A nanobody against a RelE/ParE family toxin

We start with a nanobody of 113 residues, modelled against the helices of its target, a type II toxin-antitoxin system RelE/ParE family toxin from Nocardioidaceae. All structures and binding outcomes here are computed, and none has been measured.

The target: MSVDLTEAVDYYRSIDADLPMRFADSYAQAVQQVWAHPTAIAEYLPGWRRVLLRTFPYLLVYAVDDEQIHVVGLFHTRRNPEFIKQTVGSRGDR

The starting nanobody: QVQLQESGGGLVQPGGSLRLSCAASGTDLSVNYVGWYRQAPGKERELVASIFLDGTTVYAESVEGRFTISRDNVKNTLYLQMNSLKPEDTAMYYCRDWNTDSWGQGTQVTVSS

The predicted pose of the binder on its target:
Amino acid sequence: MSVDLTEAVDYYRSIDADLPMRFADSYAQAVQQVWAHPTAIAEYLPGWRRVLLRTFPYLLVYAVDDEQIHVVGLFHTRRNPEFIKQTVGSRGDR
Amino acid sequence: QVQLQESGGGLVQPGGSLRLSCAASGTDLSVNYVGWYRQAPGKERELVASIFLDGTTVYAESVEGRFTISRDNVKNTLYLQMNSLKPEDTAMYYCRDWNTDSWGQGTQVTVSS
């Protein structure tokens, strides 16, 4: 994973006890959207797609190959675009 | 066809323990976002615990420290270990797979003295 999900959850818990559950709910909605309509969102890089989590500053990055979905990771939106491109390239190896 | 089947519910005294199981077929719990909901009579269904594909877990505040979600990737089974049970934990418990938008049938947990 590009983001340590444990660190994200712990960070939100330190702010408000309800935020970990809201973060998880936002992640769940993104996962459902991606699995229901794998190719509805246009590619932002060749072979790679992203969806913004509702209310939290994270991007779920994934690829679709032969109708199989491959989650690359979850990236904070303040990440440098070049860092995201490098991470996507090295993790996907395509 | 996705099937999720819960088991392990029952009647237990306050302070007791139960372990719920959710056996899955037609879906792979090891790569999906999965978890447990519960619904008490007259209340809305609420998320209890969930586990991300990397094993990171999230718990409702009311169960943190008492419940543990886990999964066995070989058996394709999701678990909820419930310790220090309280009357307010009484509910129907449901297994959920978000990727396939699937629910189990539920298993009743009743905590009563």

Numbering runs sequentially along each chain, with no antibody scheme. The binder's CDR2 covers a largely nonpolar patch: F52 rests on target L5, A24 and Y27, T56 on target L5, T6 and V9, and V58 on target V9, P20, M21 and A24. From CDR1, Y33 meets target Y27 and A28. From CDR3, W98, N99 and D101 lie along the target helix between A28 and W35. In the framework, L47 touches target M21, E64 forms a salt bridge with target R13, and E61 sits near the like charge of target D18.

Each variant is made from the current lead, the best design so far, and compared with it. Edits always refer to the binder.

1. With F52L and Y59L, predicted affinity shows no real departure from the starting design, which remains the current lead. Leucine at 52 keeps target L5 but lets go of A24 and Y27, while position 59 only grazes target M21 either way. Nearby, binder Y33 gains a hydrogen bond to the backbone of target A24, and binder L53 settles on target Y27 and V31. These neighbours may make up for the lost ring.

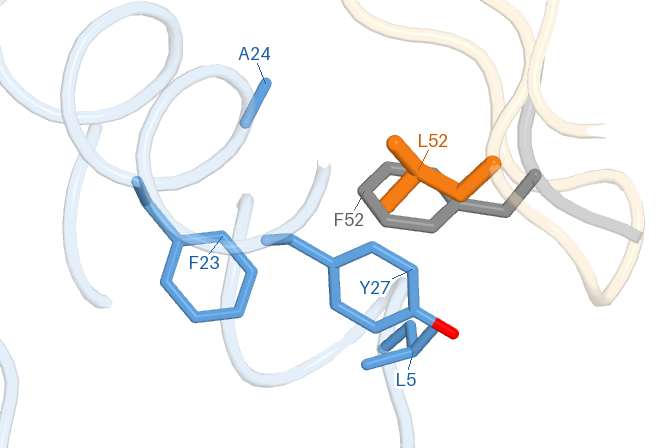
F52L beside target L5, F23, A24 and Y27, with the old side chain in gray, the new one in orange and the target's residues in blue. Each close-up shows one of several predicted models, with close polar atoms joined by dashes; the description keeps to bonds found in a majority of the models.

2. D54P with Y59F appears highly detrimental to predicted binding. In the current lead, binder D54 lies against target L5 and binder Y59 hardly reaches the target. The variant has no reliable placement, so we have no new contacts to read. Proline restricts the backbone and could distort the CDR2 turn, though the two edits cannot be separated.

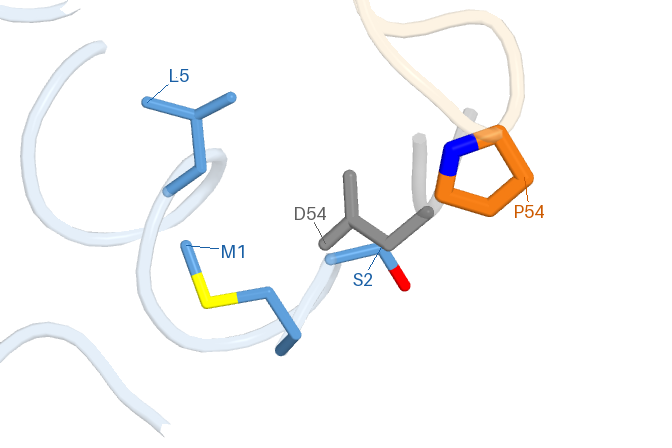
D54P with target M1, S2 and L5.

3. The binder is altered by T56N and T57V, and its predicted grip loosens sharply. Binder T56 normally does two jobs, packing on target L5, T6 and V9 and hydrogen bonding to T6, whereas binder T57 just brushes target V9. Asparagine lacks threonine's compact, branched shape, which makes 56 the likelier cause. With two edits and no dependable model of the complex, that remains a guess.

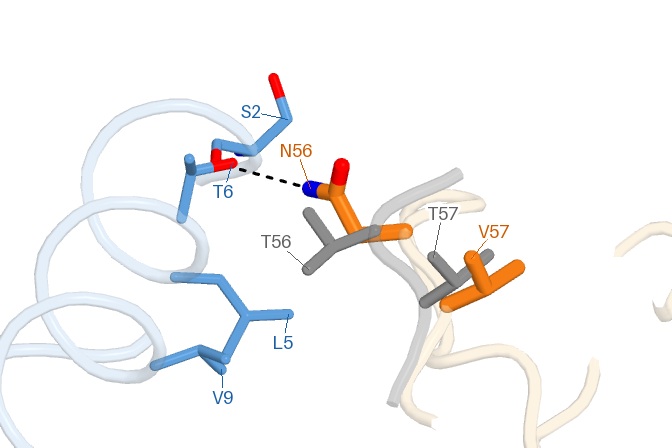
T56N and T57V with target S2, L5, T6 and V9.

4. Set against the current lead, Y33F is predicted to bind more strongly, and it takes over. This CDR1 ring keeps target Y27 and A28 and now reaches A24, while binder F52 picks up target F23. Only a hydroxyl has been removed. A plausible reading is that a wholly nonpolar ring sits more comfortably on these alanines and lets its aromatic neighbour settle too.

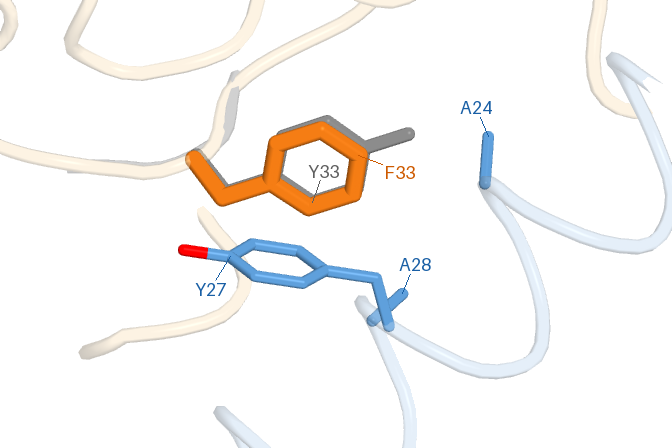
Y33F with target A24, Y27 and A28.

5. Under L53Y and T100R, predicted affinity goes up, and both edits are carried forward. Neither old side chain has a stable contact in the design they are made on. The new Y53 in CDR2 spans target L5, Y27 and the strand residue V71, while R100 in CDR3 only skims target W35. The contacts point to tyrosine, whose larger ring can bridge helix and strand, but neither edit is tested alone.

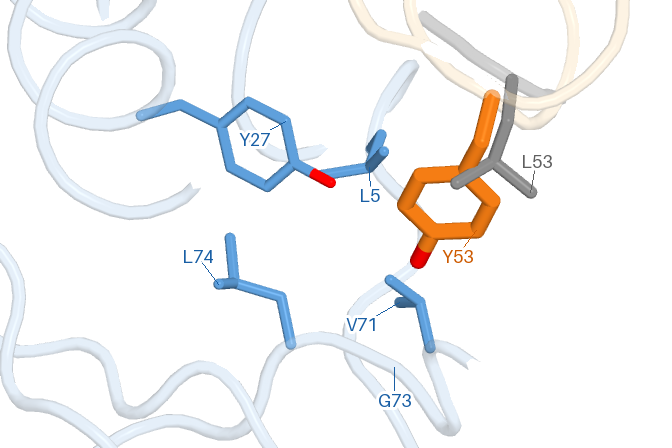
L53Y with target L5, Y27, V71, G73 and L74.

6. For G55D, the computed affinity is essentially unchanged, and the current lead keeps its glycine. Neither residue holds a lasting contact with the target. This spot in CDR2 seems able to take a charged side chain, probably because there is little nearby for it to attract or disturb.

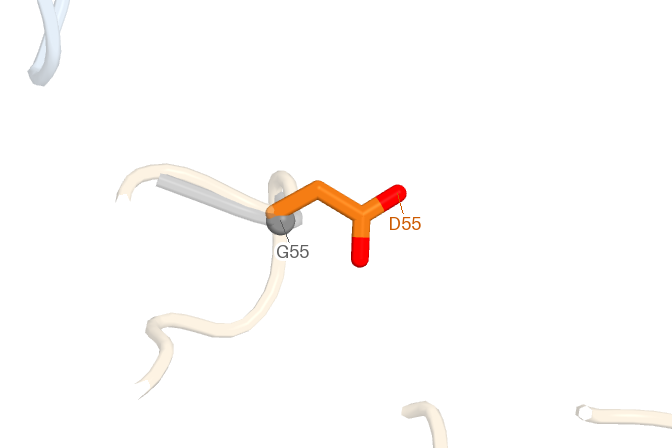
G55D, with no target residue near enough to be drawn.

7. D28S, T57I and Y59I together appear beneficial to predicted binding, and this variant becomes the current lead. Their own contacts do not explain why: CDR1 position 28 stays off the target, and 57 and 59 still only brush target V9 and M21. The changes come elsewhere. Binder Y53 gains target G73, and binder W98 trades target Q32 for V31 and makes a backbone hydrogen bond to target W35. Binder F33 gives up target A24, and binder N99 leaves target V31. The edits may work indirectly, through how the loops sit.

In this lead, binder Y53 also hydrogen bonds to the backbone of target L74. CDR3 engages the edge of the target's strands, with binder N99 bonded to the backbone of target I69 and binder R100 forming a salt bridge with target E67.

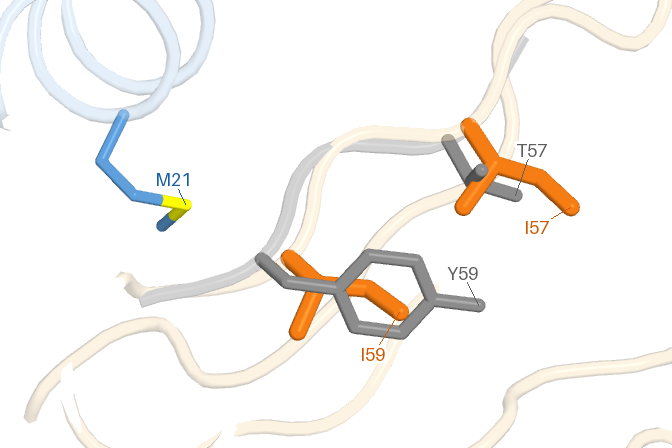
T57I and Y59I with target M21.

8. Y53A and N99V leave the binder with a much looser predicted grip, so the current lead stands. Alanine at 53 gives up the packing on target L5, Y27, V71 and G73 and the bond to L74, and binder F52 loses target F23. Valine at 99 keeps the backbone pairing with target I69 and touches Q68, but cannot make asparagine's side-chain hydrogen bond. Either loss could be costly.

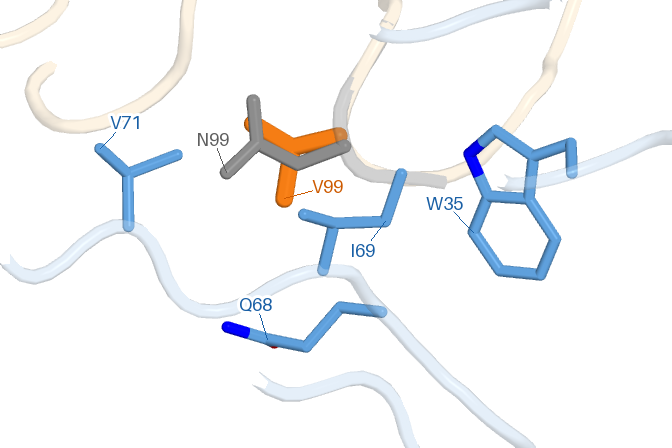
N99V with target W35, Q68, I69 and V71.

9. N99M, compared with the current lead, is far weaker in the prediction and is dropped. Methionine retains the backbone pairing with target I69 and adds packing on target V31, I69 and V71, but the side-chain bond to the I69 backbone is gone. Binder Y53 also loses target Y27, binder W98 loses target V31, and binder R100 loses its bond to the backbone of target E67. This single edit suggests that a small, well-placed amide is worth more here than nonpolar bulk, which may crowd its neighbours.

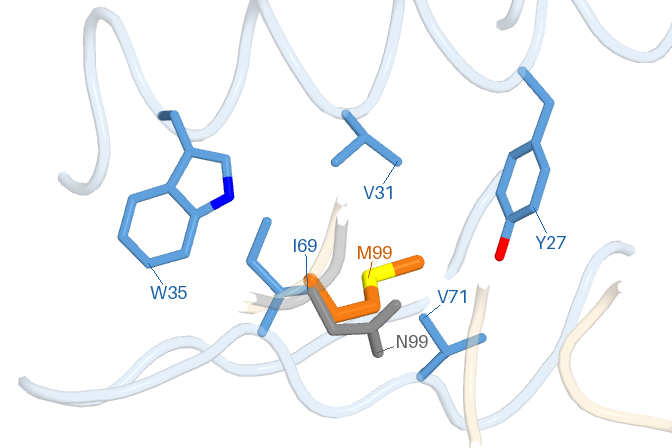
N99M with target Y27, V31, W35, I69 and V71.

10. Under F33Y, N99D and D101G, expected affinity falls steeply, and none is kept. The restored tyrosine hydrogen bonds to the backbone of target A24, and glycine at 101 gives up most of the contact with target W35. Aspartate at 99 loses the bonds to target I69, making a backbone bond to target W35 instead. Binder W98 slips off target V31, and binder R100 loses its backbone partner at target E67. Aspartate resembles asparagine in shape but has no amide to donate a hydrogen bond, which may matter, though the other edits could share the cost.

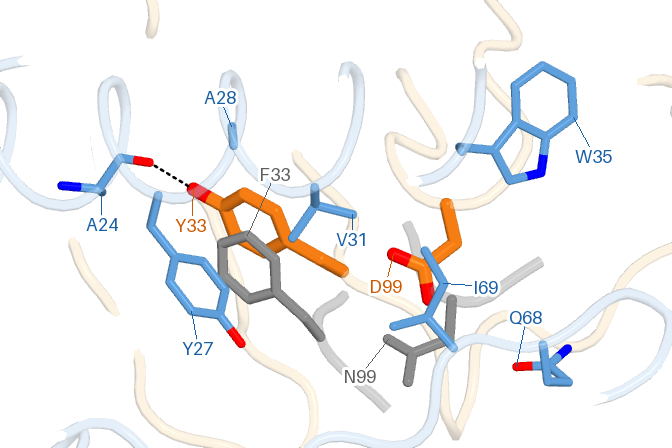
F33Y and N99D with target A24, Y27, A28, V31, W35, Q68 and I69.

11. For F52M, W98Y and R100K, the prediction is a large decline from the current lead, which stays in place. Methionine at 52 holds target L5 and Y27 but loses F23 and A24. Tyrosine at 98 no longer covers target V31. Lysine at 100 still lies along target E67 and Q68 and bonds to the E67 backbone, yet the salt bridge is missing. Each edit looks conservative, and their separate losses may add up.

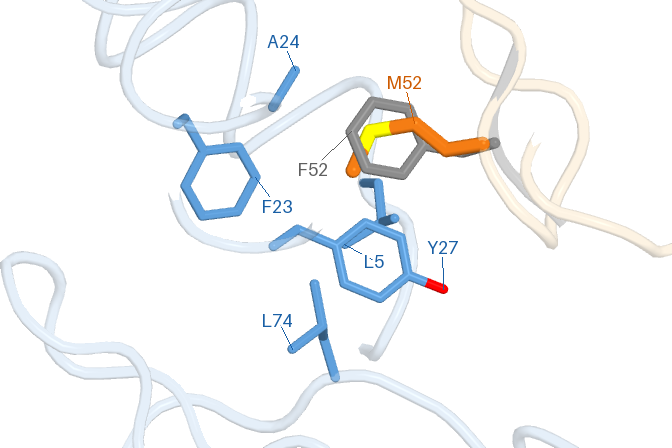
F52M with target L5, F23, A24, Y27 and L74.

12. D54V with V58W appears very damaging to predicted binding and is set aside. No trustworthy pose emerges. In the current lead, binder D54 touches target L5, and binder V58 nests among target V9, P20, M21 and A24. Tryptophan may be too large for that space, although a branched valine at 54 could also strain the turn.

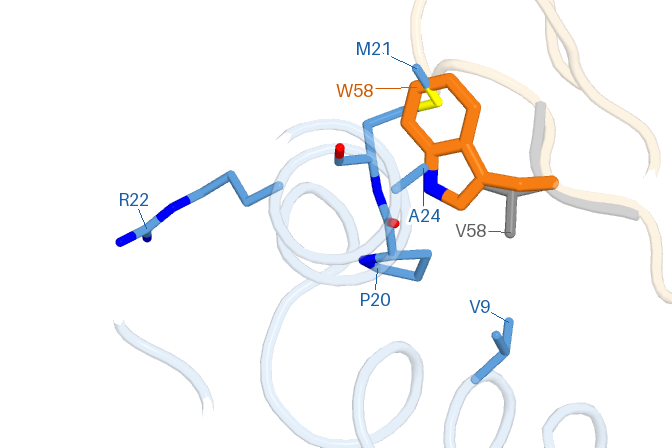
V58W, laid onto the earlier design's pose, with target V9, P20, M21, R22 and A24.

13. When the binder takes V58F, W98Y and D101T, its modelled hold weakens greatly, and the current lead is retained. Phenylalanine at 58 keeps target P20, M21 and A24 but loses V9. Tyrosine at 98 again misses target V31, and here also the bond to W35, while threonine at 101 still packs on target W35. Further off, binder N99 loses its backbone pairing with target I69, binder R100 its packing on target E67, and binder E61 its contact with target A17. Such scattered losses suggest the whole binder has shifted, perhaps pushed by the ring at 58.

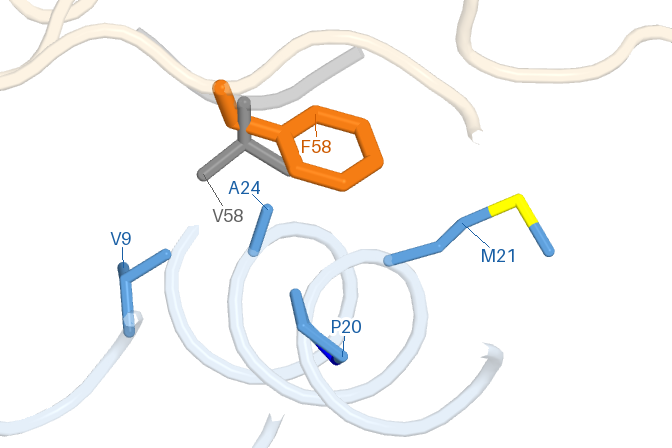
V58F with target V9, P20, M21 and A24.

14. F52H is predicted to be much weaker than the current lead and goes no further. The phenylalanine sits among target L5, F23, A24 and Y27, and with histidine the complex cannot be modelled with confidence. Leucine was tolerated here in variant 1, on an earlier background and alongside another edit. So the likely problem is burying histidine's polar nitrogens in an oily pocket, more than its smaller size.

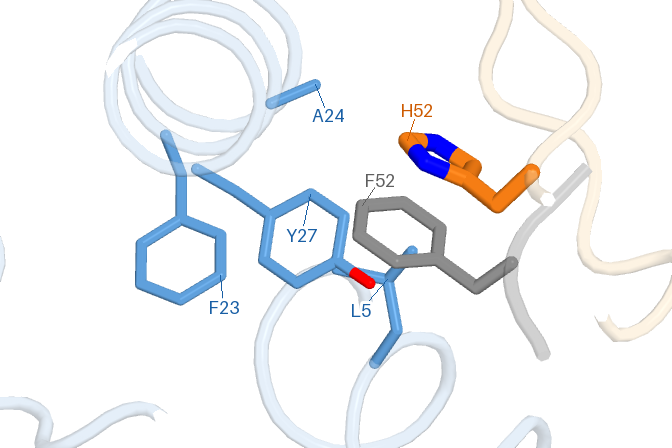
F52H with target L5, F23, A24 and Y27.

15. Under T56L and R100E, computed affinity drops a long way, and the current lead holds. Leucine at 56 packs on target M1, L5 and V9 but loses the hydrogen bonds to T6. Glutamate at 100 leaves target E67 and Q68, as like charges would lead us to expect. Binder F52 loses target F23, and binder Y53 loses target G73 and L74. Contacts return with target A24, W35 and Q32, from binder F33, N99 and D101 respectively, but apparently do not compensate. Either edit could be responsible.

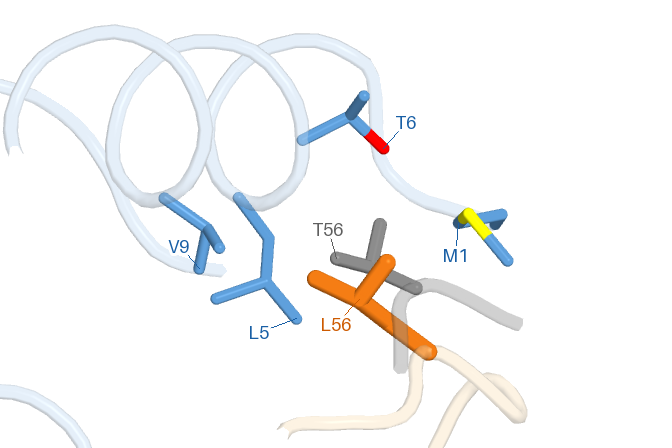
T56L with target M1, L5, T6 and V9.

16. With F33Q, Y53T and N99I, predicted affinity declines heavily from the current lead, and the variant has no credible pose. The edits remove the ring on target Y27 and A28, the ring reaching target V71 and G73, and the amide bonded to target I69. Any of these losses could contribute, and we cannot rank them.

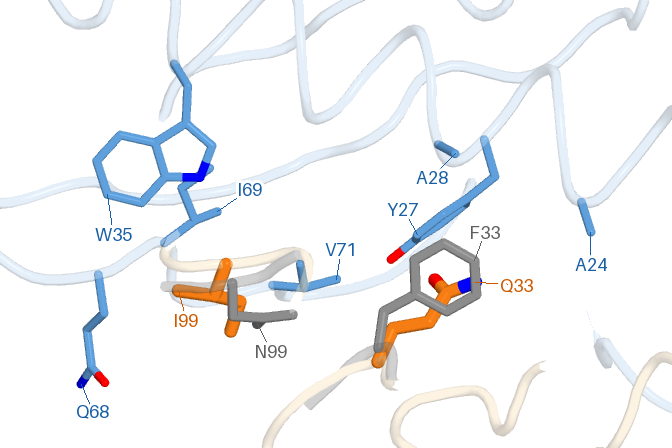
N99I and F33Q, laid onto the earlier design's pose, with target A24, Y27, A28, W35, Q68, I69 and V71.

The best design overall is therefore variant 7, carrying D28S, Y33F, L53Y, T57I, Y59I and T100R. It is predicted to bind far better than the start, and its interface is modelled with confidence.

Its sequence: QVQLQESGGGLVQPGGSLRLSCAASGTSLSVNFVGWYRQAPGKERELVASIFYDGTIVIAESVEGRFTISRDNVKNTLYLQMNSLKPEDTAMYYCRDWNRDSWGQGTQVTVSS

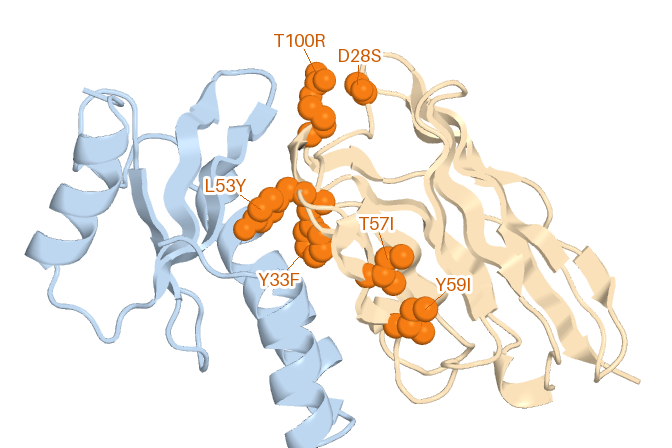
The whole final complex, with the target in pale blue, the binder in pale orange and the side chains that differ from the start as orange spheres.

So what does this target want? On the helical patch around target L5, F23, A24, Y27 and A28, the predictions favor nonpolar rings, with phenylalanine at binder 33 and 52. Both positions are backed by single edits. Variants with several edits give less direct support to tyrosine at binder 53, bridging to the strand, threonine at 56, bonding to target T6, and a compact valine at 58.

In CDR3, the predictions favor tryptophan at 98 over target A28 and V31, asparagine at 99 against the backbone of target I69, and arginine at 100 facing target E67. Of these, asparagine has the clearest evidence. Binder 57 and 59 lie at the margin, where isoleucines accompany a predicted gain that is probably indirect.

The predictions argue against histidine at binder 52 and against trading the amide at 99 for a nonpolar side chain. More tentatively, they disfavor a small residue at 53, proline or valine at 54, replacing threonine at 56, a bulky ring at 58 and a negative charge at 100.